Biochemist: The target is a DinB-like domain-containing protein from Gemmatimonadota: MTTPTLEWWQRGPIDGIPDMLQPVAHMLLQMRDEVPAVVSALPLQAWNARPANVASVGYHVRHIAGVLDRLFTYSRGESLNDEQFAALRREGDAVVEGEPAILLDRLSARVDVCLAELRRIDASTLADVRLIGRAKLPSTVLGCIVHGAEHSMRHLGQLIVTARVATETGA

The starting minibinder is: DRFERYRRALKAFLEAFEEYKKGKISRSEFLAKMYKLSQYFDGYGYYYFYYFYYVFNWYDYRYKKR

Backbone model:
């Protein structure tokens, strides 16, 4: 019955992705595996619960997808468009019936887009200057991408704990 | 400019890593270059330096380059 699966960081290279970006790909794939495993069976009220007034599971799922979209946009030297700003503002909205599956599908699709972008990145450009946000904070192509993956894993950790607490209060 | 020093060190790491992968420099030569480059990182810059060593160790262990 046991099907032990190595975590992505213990697996070999992801095809087509530059060596410098392999840890990014591993983190994105690990997050994409773990989010649905934690949240797909949660009732809707657990998606919206805010124990200790922390961000909800729903916020984390939306935010992970949004931050990946935004940081990869910055990694291309682009600014956010109106739709991206609107999505950012809605990350805290209540999750309604029917939405959990949609949000998980969007998150999974976002990871596919990110992996495809990693395959297209010329490793010689990783040190190129990039500016983040309206404050124009200096970073690099690599900095934007690594931060996106790191941030996704940070929110995954918060999501796991929040989901557990939300279900404990409902038992 | 602190950011530009960090960016140039990143570029130097990328070049040295390619040289190591191609066998143009030894493991010890690469590590000596990494030590020299570490002097350009402080504060937030250590995050990138740590990432570089992680990538190198993952590559080296996986492919067992000598």
């Amino acid at each position: 019955m046991t099907t032990p699966t190595l975590e992505w960081w213990q697996r070999g290279p992801i095809d087509g992705i530059p060596d410098m970006l392999q840890p990014v790909a591993h983190m994105l794939l690990q997050m994409r595996d773990e989010v649905p495993a934690v949240v797909s069976a949660l009732p809707l009220q657990a998606w919206n619960a805010r124990p200790a007034n922390v961000a909800s599971v729903g916020y984390h799922v939306r935010h992970i997808a949004g931050v990946l979209d935004r940081l990869f946009t910055y990694s291309r030297g682009e600014s956010l468009n109106d739709e991206q700003f609107a999505a950012l503002r809605r990350e805290g909205d209540a999750v309604v019936e029917g939405e959990p599956a949609i949000l998980l599908d969007r998150l999974s699709a976002r990871v596919d887009v990110c992996l495809a972008e990693l395959r297209r990145i010329d490793a010689s450009t990783l040190a190129d200057v990039r500016l983040i946000g309206r404050a124009k904070l200096p970073s690099t192509v690599l900095g934007c991408i690594v931060h996106g993956a790191e941030h996704s894993m940070r929110h995954l950790g918060q999501l796991i704990v929040t989901a557990r607490v939300a279900t404990e209060t409902g038992a | 400019d602190r950011f530009e020093r960090y960016r140039r060190a990143l570029k130097a790491f990328l070049e040295a890593f390619e040289e190591y992968k191609k066998g143009k420099i030894s493991r010890s030569e690469f590590l000596a270059k990494m030590y020299k480059l570490s002097q350009y990182f402080d504060g937030y810059g250590y995050y990138y330096f740590y990432y570089f060593y992680y990538v190198f160790n993952w590559y080296d262990y996986r492919y067992k380059k000598r």

Structural biologist: The structures and effects on binding are all predictions, not measurements, and may be mistaken.

Biochemist: Does Y51E/V55G make this a better binder?

Structural biologist: No, a far worse one, by prediction. Binder Tyr51 hydrogen-bonds to the backbone of target Met20 and, with Val55, covers the target's Met20 and Pro23. The variant cannot be placed reliably. A charge and a missing side chain probably suit this greasy patch poorly.

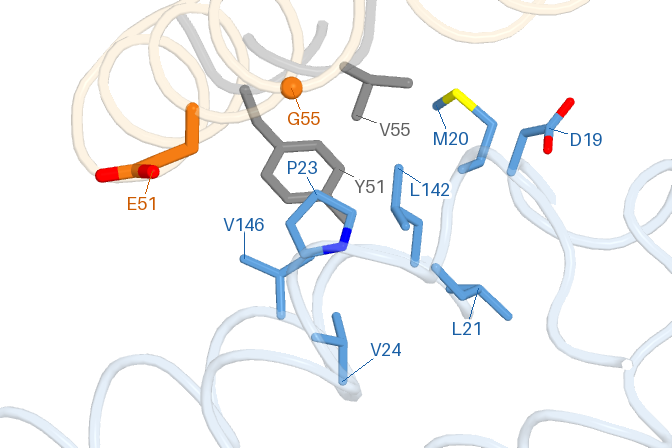
Y51E/V55G near target Met20, Pro23 and Val146, with old side chains gray, new ones orange and target residues blue. Each close-up shows one of several predicted models, with close polar atoms joined by dashes; the discussion ignores those that don't recur across predictions.

Biochemist: Quick sanity check on R7L/V55G: gain, loss, or wash?

Structural biologist: A predicted loss. Leucine stays against target Ala127 and Val129 but cannot reproduce binder Arg7's hydrogen bond to the Ala127 backbone. Gly55 only grazes target Met20 and Pro23. Either replacement could be responsible.

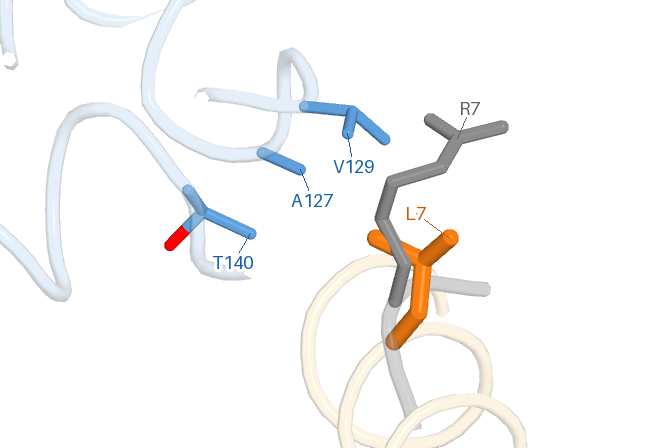
R7L beside target Ala127, Val129 and Thr140.

Biochemist: Judge the L10I/R62N variant: does predicted binding drop?

Structural biologist: No, it climbs, and this becomes the parent. Binder Ile10 keeps target Ala127 but lets go of Thr140 and Leu142. Binder Asn62 and Tyr63 settle against target Pro13, which Arg62 only brushes, so a shorter side chain may fit that loop better.

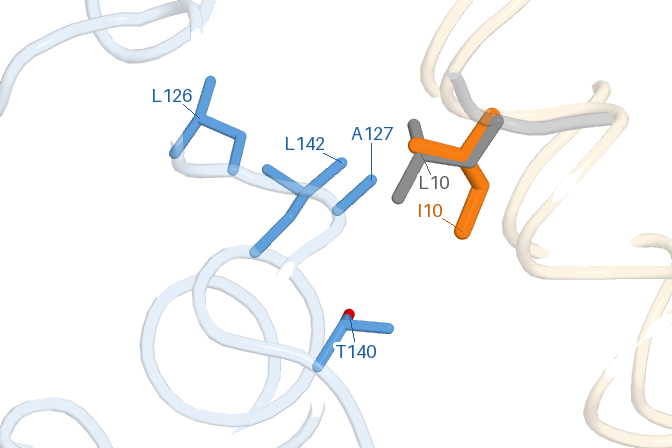
L10I among target Leu126, Ala127, Thr140 and Leu142.

Biochemist: Tell me plainly whether Y47F/Y54K helps or harms binding.

Structural biologist: It helps in the model, and both carry forward. The parent's Tyr47 has no lasting contact, whereas Phe47 lies against target Gly143 and Val146, a nonpolar surface that may prefer a ring without a hydroxyl. Binder Lys54 retains target Pro23 and adds Met27, so it may contribute too.

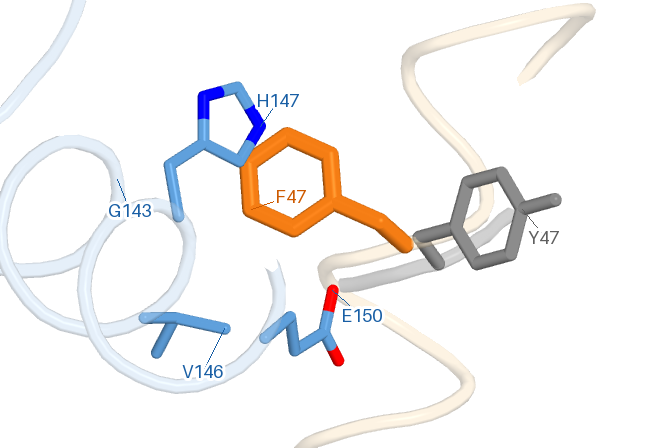
Y47F beside target Gly143, Val146, His147 and Glu150.

Biochemist: Does L14I/E29Q make a better binder?

Structural biologist: No, predicted binding is about the same, so the parent stays. Binder Ile14 covers target Met20 as leucine does and also reaches Leu126. Binder position 29 engages the target in neither form.

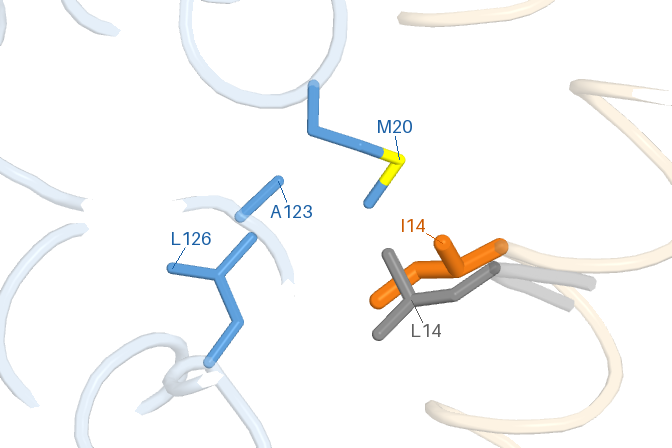
L14I near target Met20, Ala123 and Leu126.

Biochemist: And Y48F/N62L: gain, loss, or wash?

Structural biologist: A large computed loss. Binder Tyr48 hydrogen-bonds to target Thr140, and Asn62 to the backbone of target Gly12. Their replacements offer only nonpolar contact, with target Val146 and Pro13 respectively, which apparently cannot make up for those bonds.

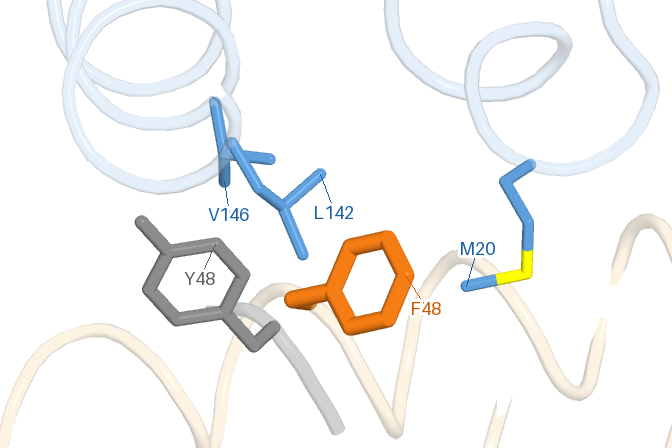
Y48F near target Met20, Leu142 and Val146, with the old binder overlaid on the new pose.

Biochemist: Judge K11R/Y44D: does binding drop?

Structural biologist: No, it is predicted to hold steady, and the parent stays. Binder Arg11 sits more loosely on target Ala127 than lysine does, and Asp44 gives up Tyr44's hydrogen bond to target His147. Both contacts look dispensable.

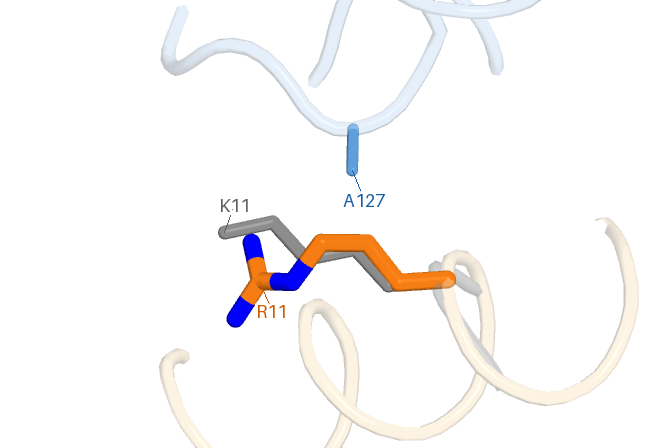
K11R beside target Ala127.

Biochemist: Plainly, does K21G/Y63R help or harm?

Structural biologist: It harms predicted binding badly. Glycine removes binder Lys21's salt bridge to target Asp19 and may also loosen the helix. Arg63 loses the tyrosine's faint contact with target Pro13, and binder Asn62's hydrogen bond goes too.

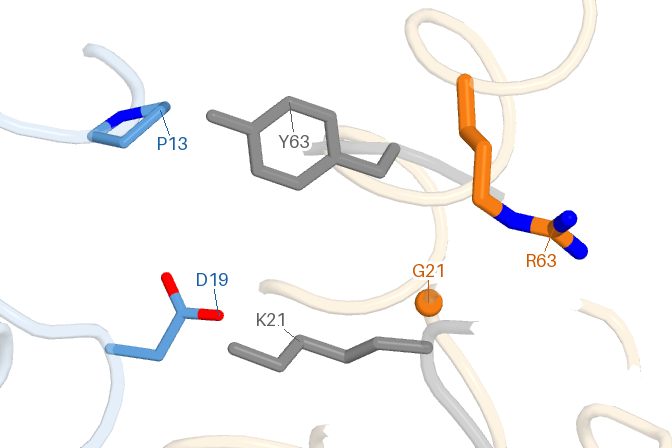
K21G/Y63R with target Pro13 and Asp19.

Biochemist: Does F3S/W58Q improve the binder?

Structural biologist: No, it is predicted to be far worse. Binder Phe3 spans target Val129, Pro138, Ser139 and Thr140, while serine keeps only Val129. Binder Trp58 covers target Pro13, Asp19, Gln22 and His26, while glutamine instead bonds to the backbone of target Trp9. That seems a poor exchange for broad aromatic coverage.

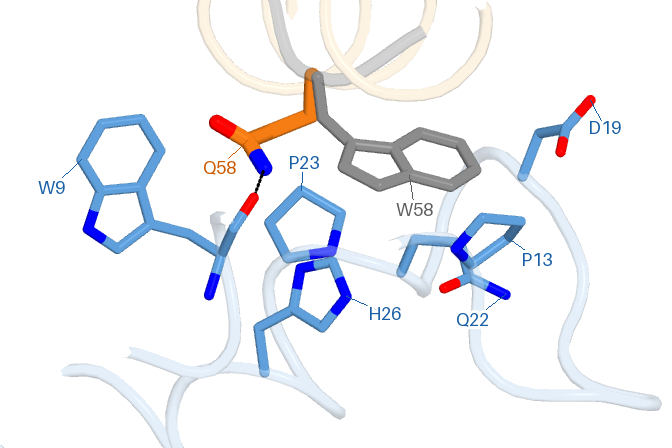
W58Q among target Trp9, Pro13, Asp19, Gln22 and His26.

Biochemist: Quick check on R7G/F47N: gain, loss, or wash?

Structural biologist: A heavy loss, as modelled. Binder Gly7 lacks the arginine's hydrogen bond to target Ala127 and its reach to Val129 and Thr140. Asn47 leaves target Gly143 and Val146, so separate patches suffer together.

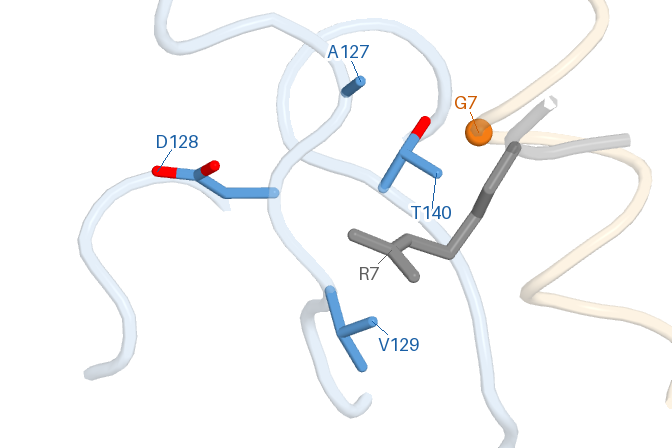
R7G near target Ala127, Val129 and Thr140.

Biochemist: Judge F47H/V55M: does predicted binding drop?

Structural biologist: Yes, it drops. Binder His47 abandons target Gly143 and Val146 and just skims Glu150, perhaps being too polar for the phenylalanine's place. Met55 keeps target Met20 and Pro23 and adds Asp19, but binder Trp58 loses that aspartate.

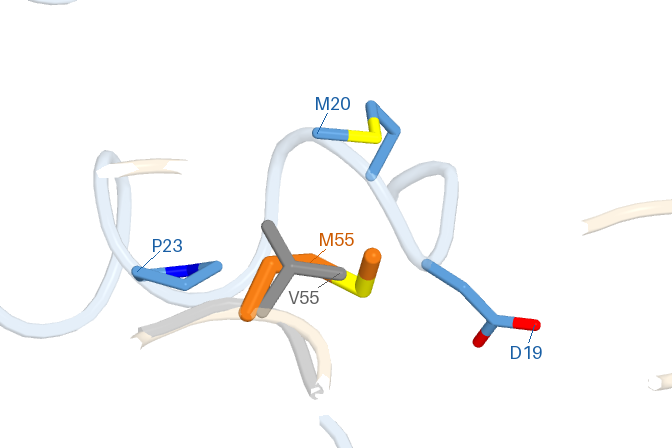
V55M beside target Asp19, Met20 and Pro23.

Biochemist: Tell me whether F47Y/Y61L helps or harms.

Structural biologist: It harms computed binding greatly. Binder Tyr47 leaves target Gly143 for His147 and Glu150, even bonding to the His147 backbone. Leu61 loses the tyrosine's hold on target Trp9 and Gln10. The shifted ring, the lost ring or both may outweigh the new bond.

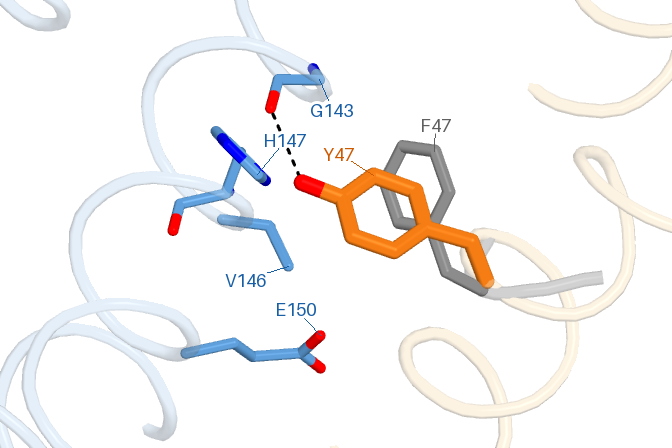
F47Y with target Gly143, Val146, His147 and Glu150.

Biochemist: Does K11D/N62H make a better binder?

Structural biologist: No, a worse one in the prediction. Binder Asp11 nearly loses target Ala127, while His62 trades asparagine's bond to target Gly12 for backbone bonds to Gln10 and Arg11. Binder Trp58 and Tyr61 shed contacts with target Asp19 and Gln10, respectively. These mixed changes don't clearly explain the result.

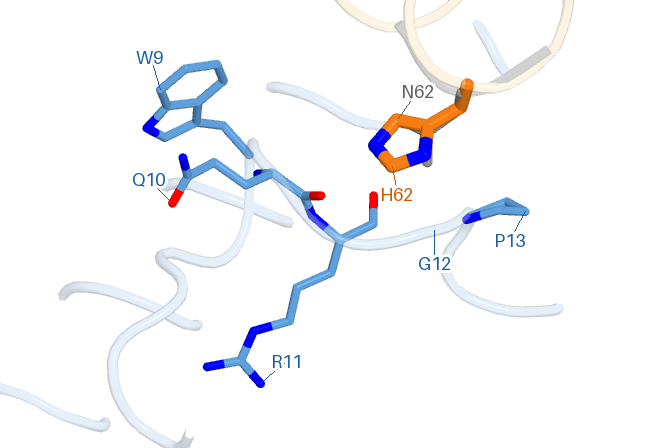
N62H beside target Gln10, Arg11 and Gly12.

Biochemist: R7W/F47N: gain, loss, or wash?

Structural biologist: A large predicted loss. Despite its bulk, binder Trp7 hardly meets target Ala127 and lacks arginine's hydrogen bond there. Asn47 again leaves target Gly143 and Val146, so the cost of each replacement remains unresolved.

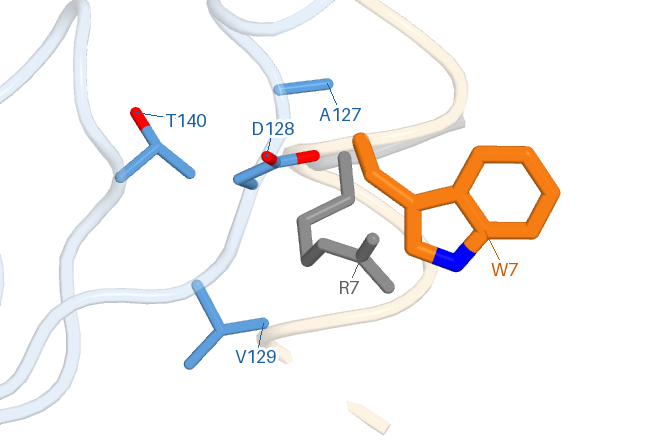
R7W near target Ala127, Val129 and Thr140.

Biochemist: Judge A12L/M34Y: does binding drop?

Structural biologist: No, it is predicted to climb, making this the parent. Neither position has a lasting target contact before or after. Binder Ile10 gains target Leu126 and Asn62 loses its hydrogen bond, which hardly explains the gain. The larger side chains might stabilize the binder's own fold.

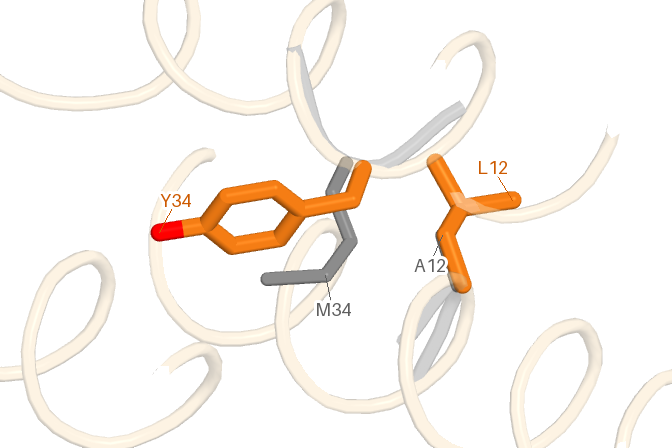
A12L/M34Y, with no target residue close enough to draw.

Biochemist: Plainly, does L14I/Y44D help or harm?

Structural biologist: Neither, really, by prediction, so the parent stays. Binder Ile14 keeps target Met20 and swaps Ala123 for Leu126. Asp44 forfeits only the tyrosine's glancing contact with target His147.

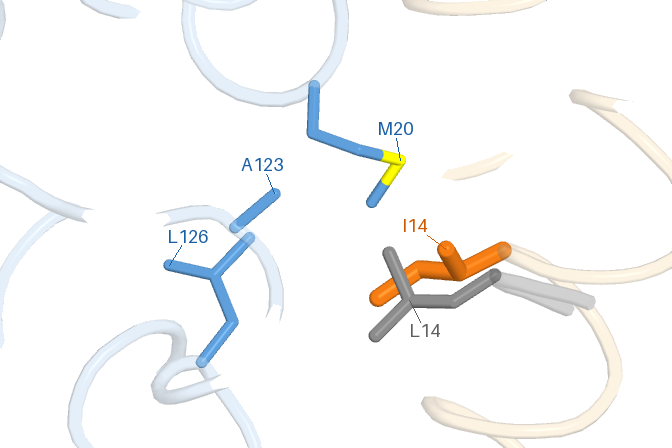
L14I with target Met20, Ala123 and Leu126.

Biochemist: Does S26T/K65Q make a better binder?

Structural biologist: No, it is much the same in the model and isn't kept. Both positions lie in binder loops, with no persistent target contact either way.

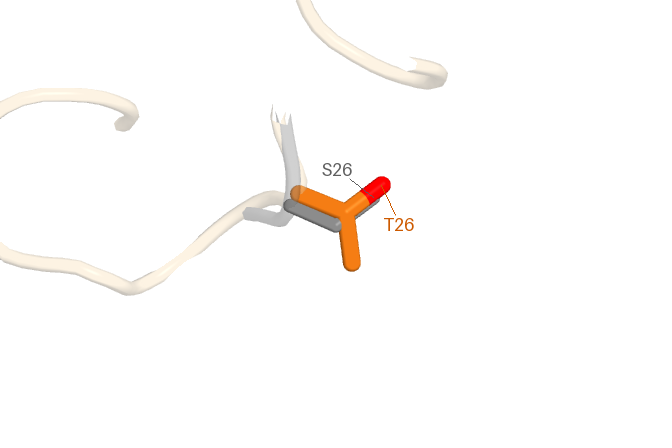
S26T, with no target residue close enough to draw.

Biochemist: Quick check on K21H/F47T: gain, loss, or wash?

Structural biologist: A predicted loss. Binder His21, shorter than lysine and mostly neutral, loses the salt bridge to target Asp19. Thr47 only brushes target Val146 and Glu150, probably being too small to replace the ring.

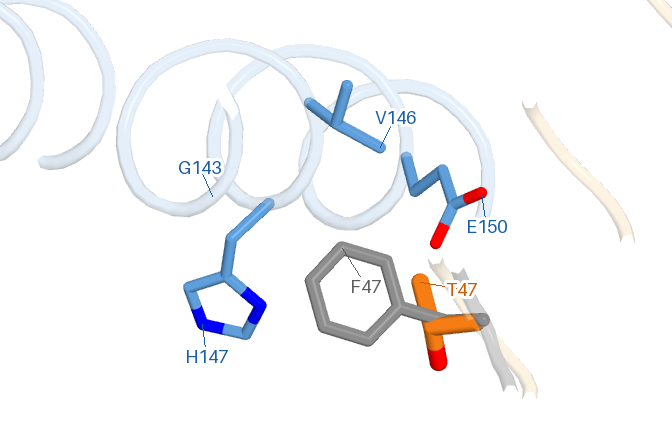
F47T near target Gly143, Val146 and Glu150.

Biochemist: Which design comes out best overall?

Structural biologist: The one carrying L10I/A12L/M34Y/Y47F/Y54K/R62N. It is predicted to bind far better than the start, with a confidently modelled interface: DRFERYRRAIKLFLEAFEEYKKGKISRSEFLAKYYKLSQYFDGYGYFYFYYFYKVFNWYDYNYKKR

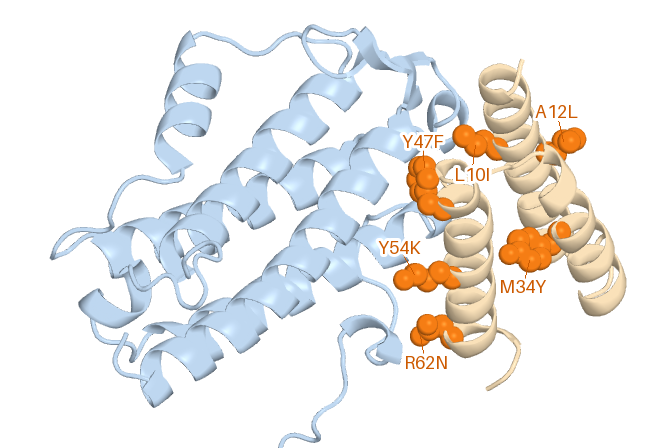
The final complex, with the target pale blue, the binder pale orange and side chains that differ from the start as orange spheres.

Biochemist: So what does this target want from a binder?

Structural biologist: The predictions favor a hydrophobic face on the binder's first and third helices. Binder Phe13, Leu14, Phe17, Tyr51 and Val55 surround the target's Met20 and Pro23 patch. Ile10 meets target Leu126 and Leu142, and Phe47 covers target Gly143 and Val146. Binder aromatics extend the interface: Phe3 on the target's strands, Trp58 by target Pro13 and His26, and Tyr61 by target Trp9.

They also favor polar groups with definite partners: binder Arg7 with the target's Ala127 backbone, Lys21 with its Asp19, Tyr48 with its Thr140, and Tyr51 with its Met20 backbone. Binder positions 26, 29, 44 and 65 look tolerant, and 14 accepts isoleucine.

They disfavor variants that put glycine at contact positions, shrink those aromatics or make binder position 47 more polar, even when new hydrogen bonds appear. Since the replacements come in pairs, each single-position preference remains an inference.